The target was deoxyribodipyrimidine photo-lyase from Vibrio, possibly a single domain of it, with this sequence: MKLVWLRRDLRAVDNAALNEALISGEPVCALFVATPQQWQQHDLAPIQADLIYRRLFALQEELSALNVPLLYREVATFADSVDAVQQVAVASGAKQVLANRDYELNEQKRDALAAERLQQHGIDWHSFDDKCVMAPGSV

The starting design was a 65-residue minibinder: SQEELMEEFGFEPVEEIEGLDEDEALEAIRDIFKEYLDDPNYVIAIYKKDGKYVVLLLMPKKPNN

Backbone model:
């Protein structure tokens, strides 16, 4: 089983991590972890949070067409997101967690922590460039 | 079924709320969060059945390890 951790990439089309997960034909599950309290602390307008949830409902239908279940978890902080991903990956028997790279500093630190904790449980972390940009050195 | 698929992925359905439109589904998700705020293990599945949303509350079927 492969677990795709969705962050800003709430789409089934042109999603590098999702596409990679589906190649082997192994079961794939997708996870989104919301941090609405932290969103509120950064002055995210209520209508912007609502748009995220409306995107999730549309995304569920897109993923259902690929036979990929959409799981949702809500936590308080970015650090708690790592705990949630680890819990879901371990409970589901995931061998790999796949995600598209975030390039912001705090998100990179979050992802580095996630990779470290998952590796301690024997779970591989794989990240991908998803902005339709060739990987460095592949040109 | 989605329940059977979740059980294959190691999760037990604990509560199911069906027949929801989008507004009702969002309310159900928020109500579950309020009730399970201190539970580190819950997860929610969202899917569509017969044109309506289902919100499924899940817990790990086996201890983490």

Let's look first at the site. The binder's second strand paired with a target strand running through Leu70, Leu71, Tyr72 and Arg73. On one side, the binder's second helix lay against a target helix bearing Tyr53, Arg54 and Phe57. On the other, its first helix and first strand reached the target's Pro69, Val88, Ala91 and Ser92.

Every structure and binding effect here was computed, and none was measured. Each variant carried one substitution in the binder and was compared with the parent, the best design up to that point.

## Leu58Trp

With Leu58Trp, in the binder's third strand, predicted affinity decreased. Leucine had only grazed the target's Leu71, and tryptophan found no lasting partner. The bulky ring may have fitted poorly, but the small gains and losses elsewhere offered no clear explanation. The parent was kept.

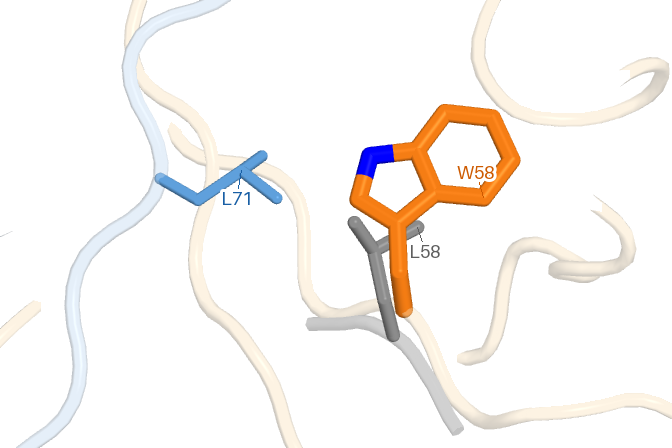
Leu58Trp beside the target's Leu71, with the old side chain in gray, the new one in orange and target residues in blue. These views use one predicted model apiece and draw its polar contacts as dashes; the discussion ignores those that don't recur across predictions.

## Asn64Ser

Asn64Ser, in the binder's C-terminal tail, left predicted affinity about the same. Asparagine had brushed the target's Gln87, Val90 and Ala91, while the shorter serine held on to none of them. Those glancing contacts apparently contributed little.

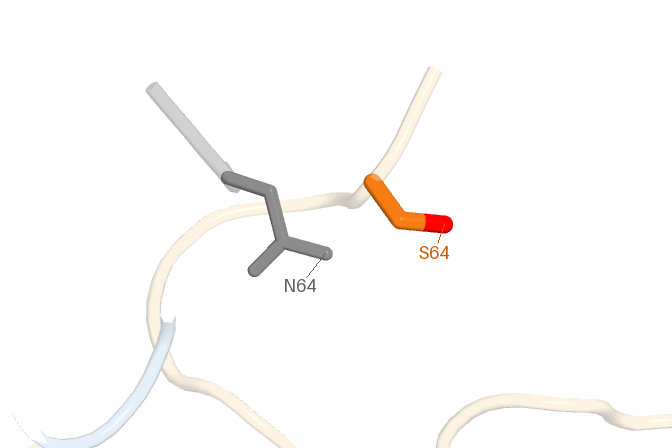
Asn64Ser, with the old binder superimposed on the new pose and no target residue near enough to show.

## Asn64Thr

At the same position, Asn64Thr performed on a par with the parent in silico. Threonine, which has a methyl group that serine lacks, did pack against the target's Ala91. So small a contact on the rim seemed to count for little.

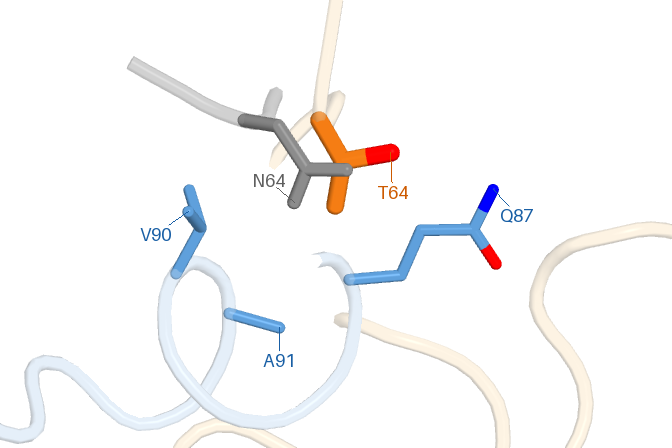
Asn64Thr with the target's Gln87, Val90 and Ala91.

## Tyr42His

Tyr42His, in the binder's second strand, was not expected to alter affinity appreciably. Histidine kept the backbone hydrogen bond to the target's Arg73, but lost tyrosine's packing on that residue and its hydrogen bond to the backbone of Glu74. Meanwhile the binder's Phe33 gained contact with the target's Tyr72 and Arg73, which may have compensated.

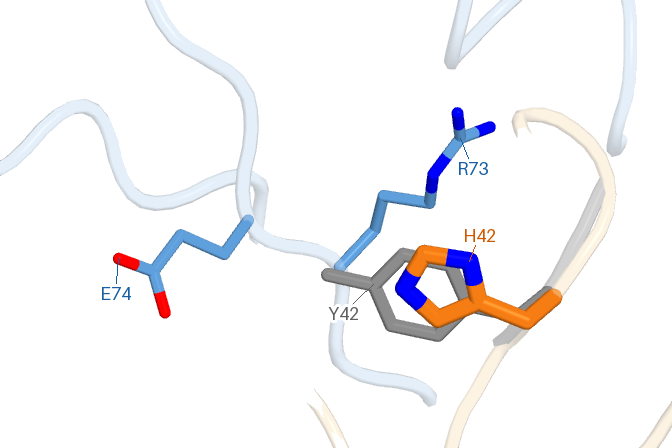
Tyr42His next to the target's Arg73 and Glu74.

## Ile44Met

Further along that strand, Ile44Met made no real difference to predicted affinity. Both residues packed on the target's Tyr72 and paired with it backbone to backbone. The pairing uses main-chain atoms, and either hydrophobic side chain seemed able to cover the ring.

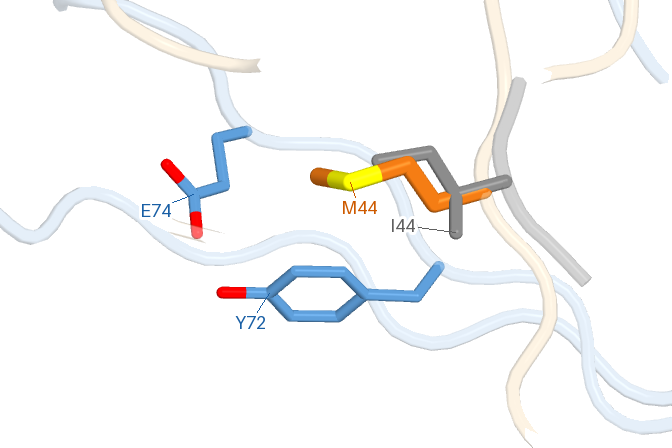
Ile44Met with the target's Tyr72 and Glu74.

## Ala45Ile

The Ala45Ile variant roughly matched the parent in silico. Alanine, also in the second strand, had made only faint contact with the target's Leu70 and Leu71, whereas isoleucine packed against Leu71. There was evidently room for a larger side chain, though filling it brought no computed reward.

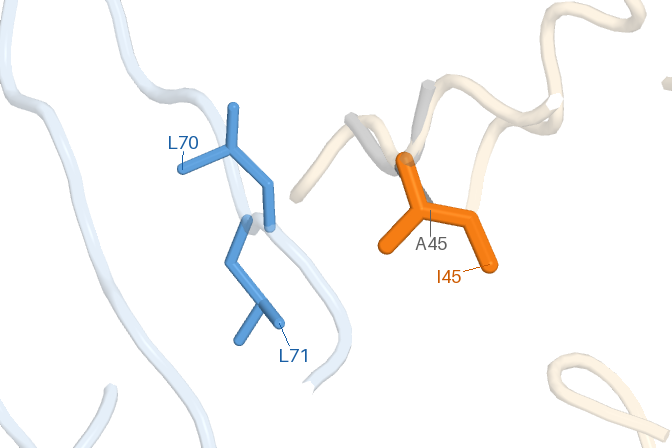
Ala45Ile alongside the target's Leu70 and Leu71.

## Phe9Met

Predicted affinity held steady with Phe9Met, in the binder's first helix. The aromatic ring had rested on the target's Met1, Pro27 and Pro69, and the flexible methionine settled on Cys29 instead. This largely nonpolar patch appeared to accept more than one hydrophobic shape.

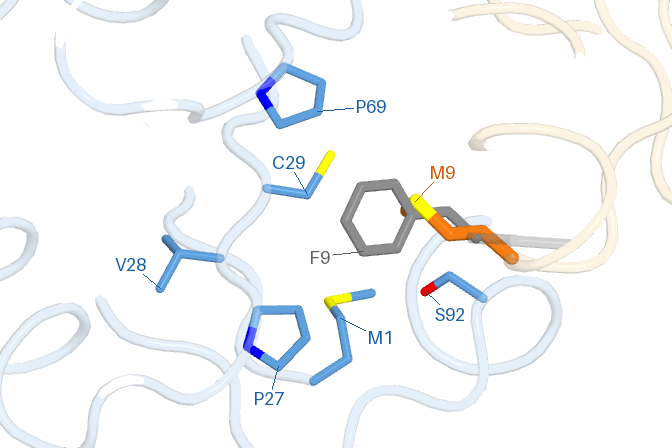
Phe9Met among the target's Met1, Pro27, Val28, Cys29, Pro69 and Ser92.

## Phe11Gly

Phe11Gly, in the binder's first strand, was expected to reduce affinity. Phenylalanine had covered the target's Val88, Ala91 and Ser92, and glycine, with no side chain, left no stable contact there. The binder's Phe9 picked up Ser92, but that apparently could not replace the surface buried by the missing ring. The parent stayed.

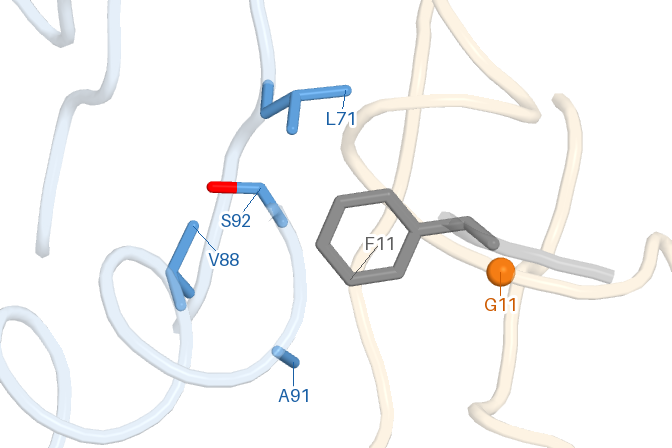
Phe11Gly with the target's Leu71, Val88, Ala91 and Ser92.

## Met6Leu

Back in the first helix, Met6Leu left predicted affinity essentially unchanged. Leucine packed on the target's Pro69 and Leu71 just as methionine had. The two are similar in size and both nonpolar, which probably explains the even exchange.

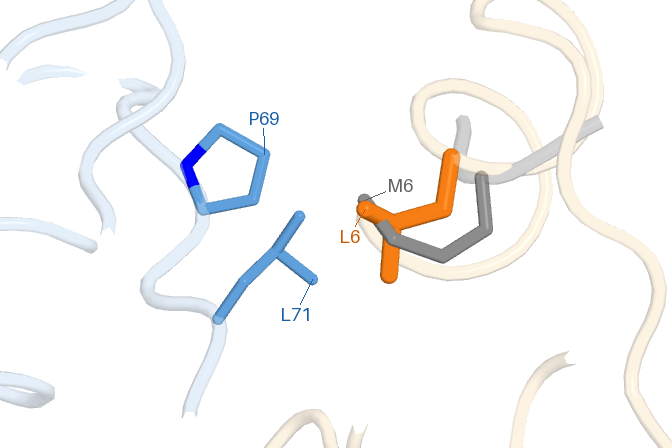
Met6Leu against the target's Pro69 and Leu71.

## Phe11Thr

The Phe11Thr variant underperformed the parent in silico by a large margin. Like glycine, threonine failed to hold the target's Val88, Ala91 and Ser92. The binder's Phe9 also left the target's Met1 and Pro27 for Leu71 and Ser92.

Taken together, the substitutions at position 11 suggested that this patch needed a large hydrophobic side chain. Why threonine fared worse than glycine was not clear from the contacts. Phe11 remained.

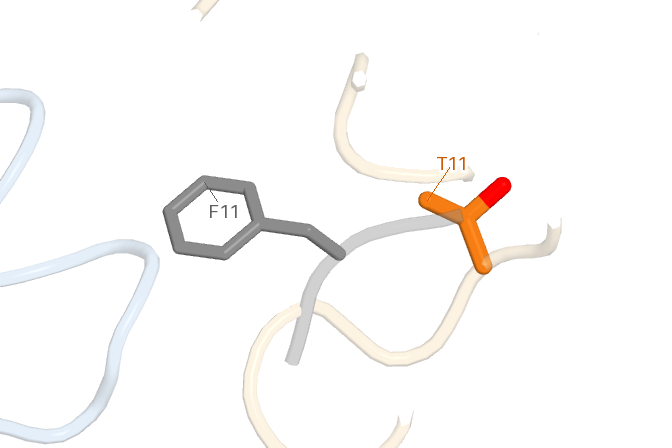
Phe11Thr, with the old binder overlaid on the new pose and no target residue within drawing distance.

## Asn64Asp

Asn64Asp had no appreciable effect on predicted affinity. Aspartate brought a negative charge to the tail, but turned none of asparagine's light touches on the target's Gln87, Val90 and Ala91 into a stable contact. As with serine and threonine, the position seemed too peripheral to matter.

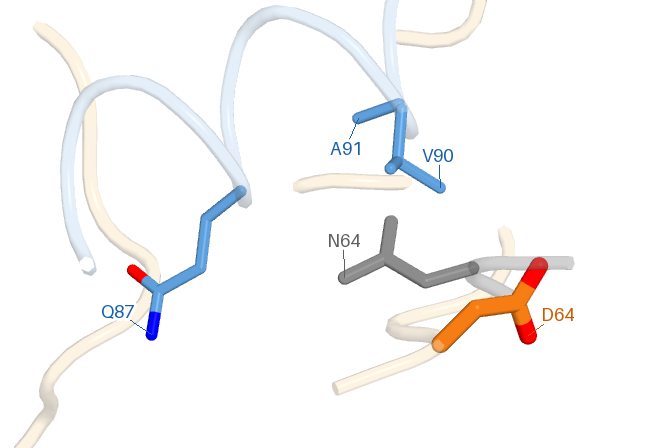
Asn64Asp near the target's Gln87, Val90 and Ala91.

## Phe33Arg

In the binder's second helix, Phe33Arg came out level with the parent in silico. Arginine preserved the packing on the target's Glu74 and added a salt bridge to it. You might expect that to help, but charged groups must shed water to pair, and that cost may have cancelled the benefit. The starting design was still the parent.

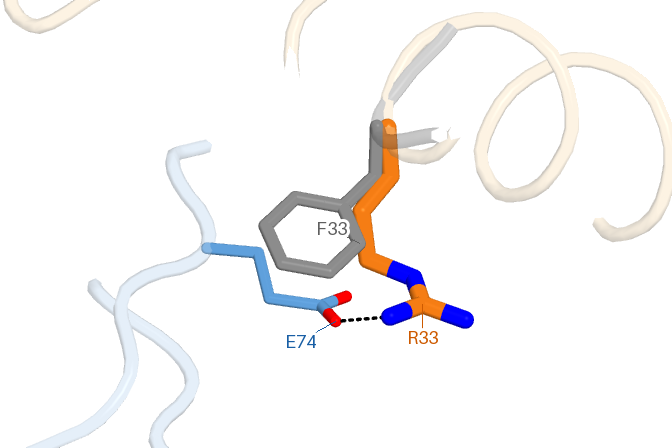
Phe33Arg beside the target's Glu74.

## Leu5Arg

With Leu5Arg, in the first helix, predicted affinity increased. Leucine had packed only on the target's Pro69. Arginine kept that contact and reached on to Asn67, packing against it and hydrogen bonding to both its side chain and its backbone.

Arginine plausibly suited this loop because its hydrocarbon stem could cover the proline while its tip donated hydrogen bonds. Contacts shifted elsewhere too: the binder's Ile46 gained the target's Tyr72, while its Met6 lost the target's Leu71 and its Phe11 lost Val88. This variant became the parent.

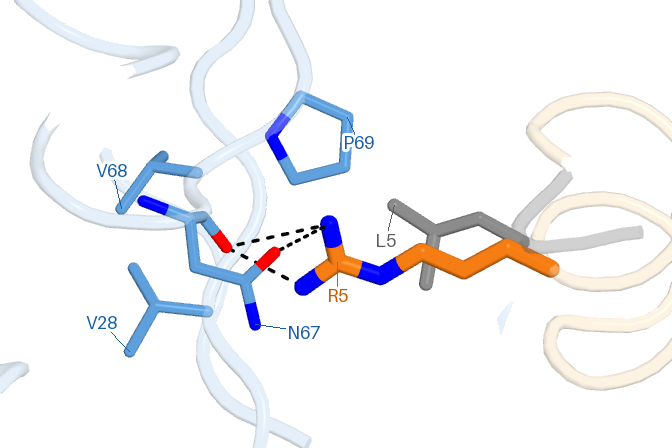
Leu5Arg with the target's Val28, Asn67, Val68 and Pro69.

## Tyr53Leu

Added to Leu5Arg, Tyr53Leu in the binder's third strand outperformed the parent in silico. Tyrosine had packed on the target's Phe57 and hydrogen bonded to Glu61. Leucine gave up that bond, kept Phe57 and added packing on Gln60.

The binder's Lys48 also gained packing and a backbone hydrogen bond with the target's Gln60. One reading is that the smaller side chain let this edge settle more snugly against the target helix. The design with both substitutions became the parent.

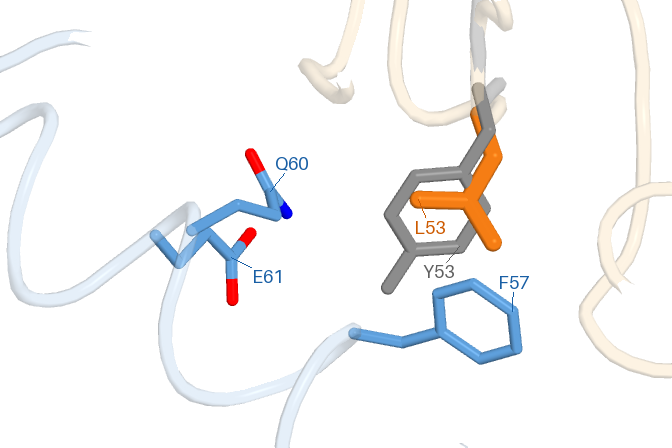
Tyr53Leu with the target's Phe57, Gln60 and Glu61.

## Glu22Asp

Glu22Asp, in the second helix, was expected to leave affinity much as it was. Although shorter than glutamate, aspartate still formed the salt bridge with the target's Arg54 and still packed on Phe57. Either acid apparently had enough reach, and the parent was retained.

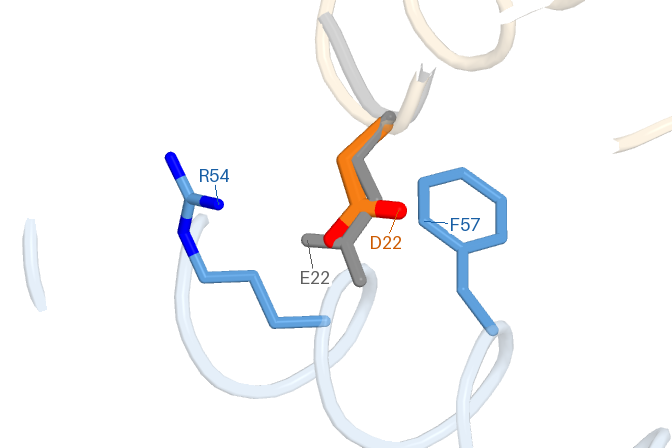
Glu22Asp facing the target's Arg54 and Phe57.

## Lys48His

Predicted affinity stayed about level with Lys48His, in the second strand. Histidine kept the backbone hydrogen bond to the target's Gln60 and added another hydrogen bond there, but replaced lysine's salt bridge to Glu61 with simple packing. The binder's Tyr47 gained contact with the target's Gln60 as its Ile46 and Leu53 lost theirs. These trades seemed to balance, so lysine stayed.

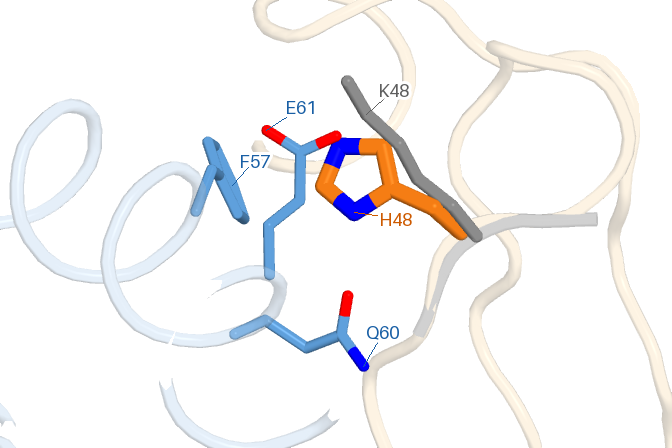
Lys48His with the target's Phe57, Gln60 and Glu61.

## Ala45His

The Ala45His variant neither outperformed nor underperformed the parent in silico. Where alanine had hardly reached the target, histidine packed on its Pro69 and Leu71 and hydrogen bonded to the backbone of Leu70. Elsewhere, the binder's Asp23 lost its salt bridge to the target's Arg54. As with isoleucine, extra contact at this position brought no net computed gain, and alanine was kept.

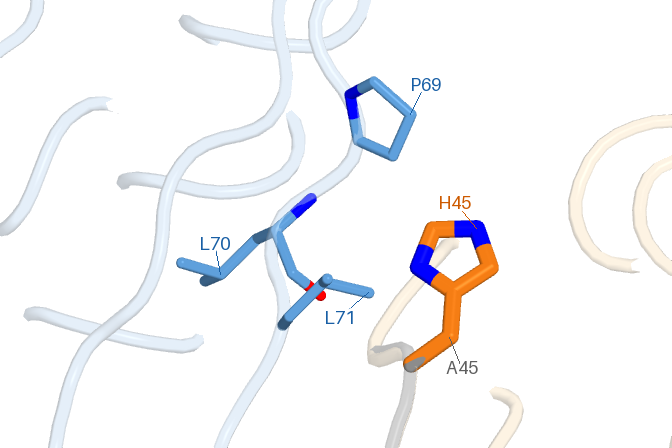
Ala45His along the target's Pro69, Leu70 and Leu71.

## The final design

The best design overall carried Leu5Arg/Tyr53Leu. It far outperformed the starting design in silico, and its interface was predicted with confidence.

Its sequence was: SQEERMEEFGFEPVEEIEGLDEDEALEAIRDIFKEYLDDPNYVIAIYKKDGKLVVLLLMPKKPNN

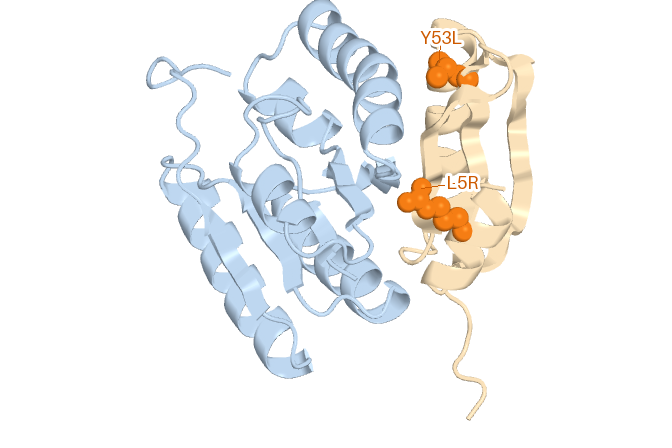
The whole final complex, with the target in pale blue, the binder in pale orange and the Leu5Arg/Tyr53Leu side chains as orange spheres.

## What the target wants

So what did the predictions favor? At the center was backbone pairing of binder positions 42, 44 and 46 with the target's Arg73, Tyr72 and Leu70. Beside it, the binder's Ala25, Leu26, Ile29 and Ile46 clustered on the target's Phe57, while its Glu22 and Asp23 met the target's Arg54. Of that cluster and those acids, only position 22 was varied, and either acid served.

Three binder positions stood out in the predictions. Position 11 favored a large hydrophobe, here phenylalanine, over the target's Ala91 and Ser92. Position 5 favored arginine, long enough to cover the target's Pro69 and hydrogen bond to Asn67. Position 53 favored a compact leucine over tyrosine against the target's Phe57 and Gln60. Binder positions 6, 9 and 44 each accepted another hydrophobe, and 33, 42 and 48 tolerated the replacements tried.

The predictions argued against a small residue at binder position 11 and against tryptophan at 58. They also gave no reason to chase extra contacts at 45 or 64, or a salt bridge at 33, since none of these raised predicted affinity.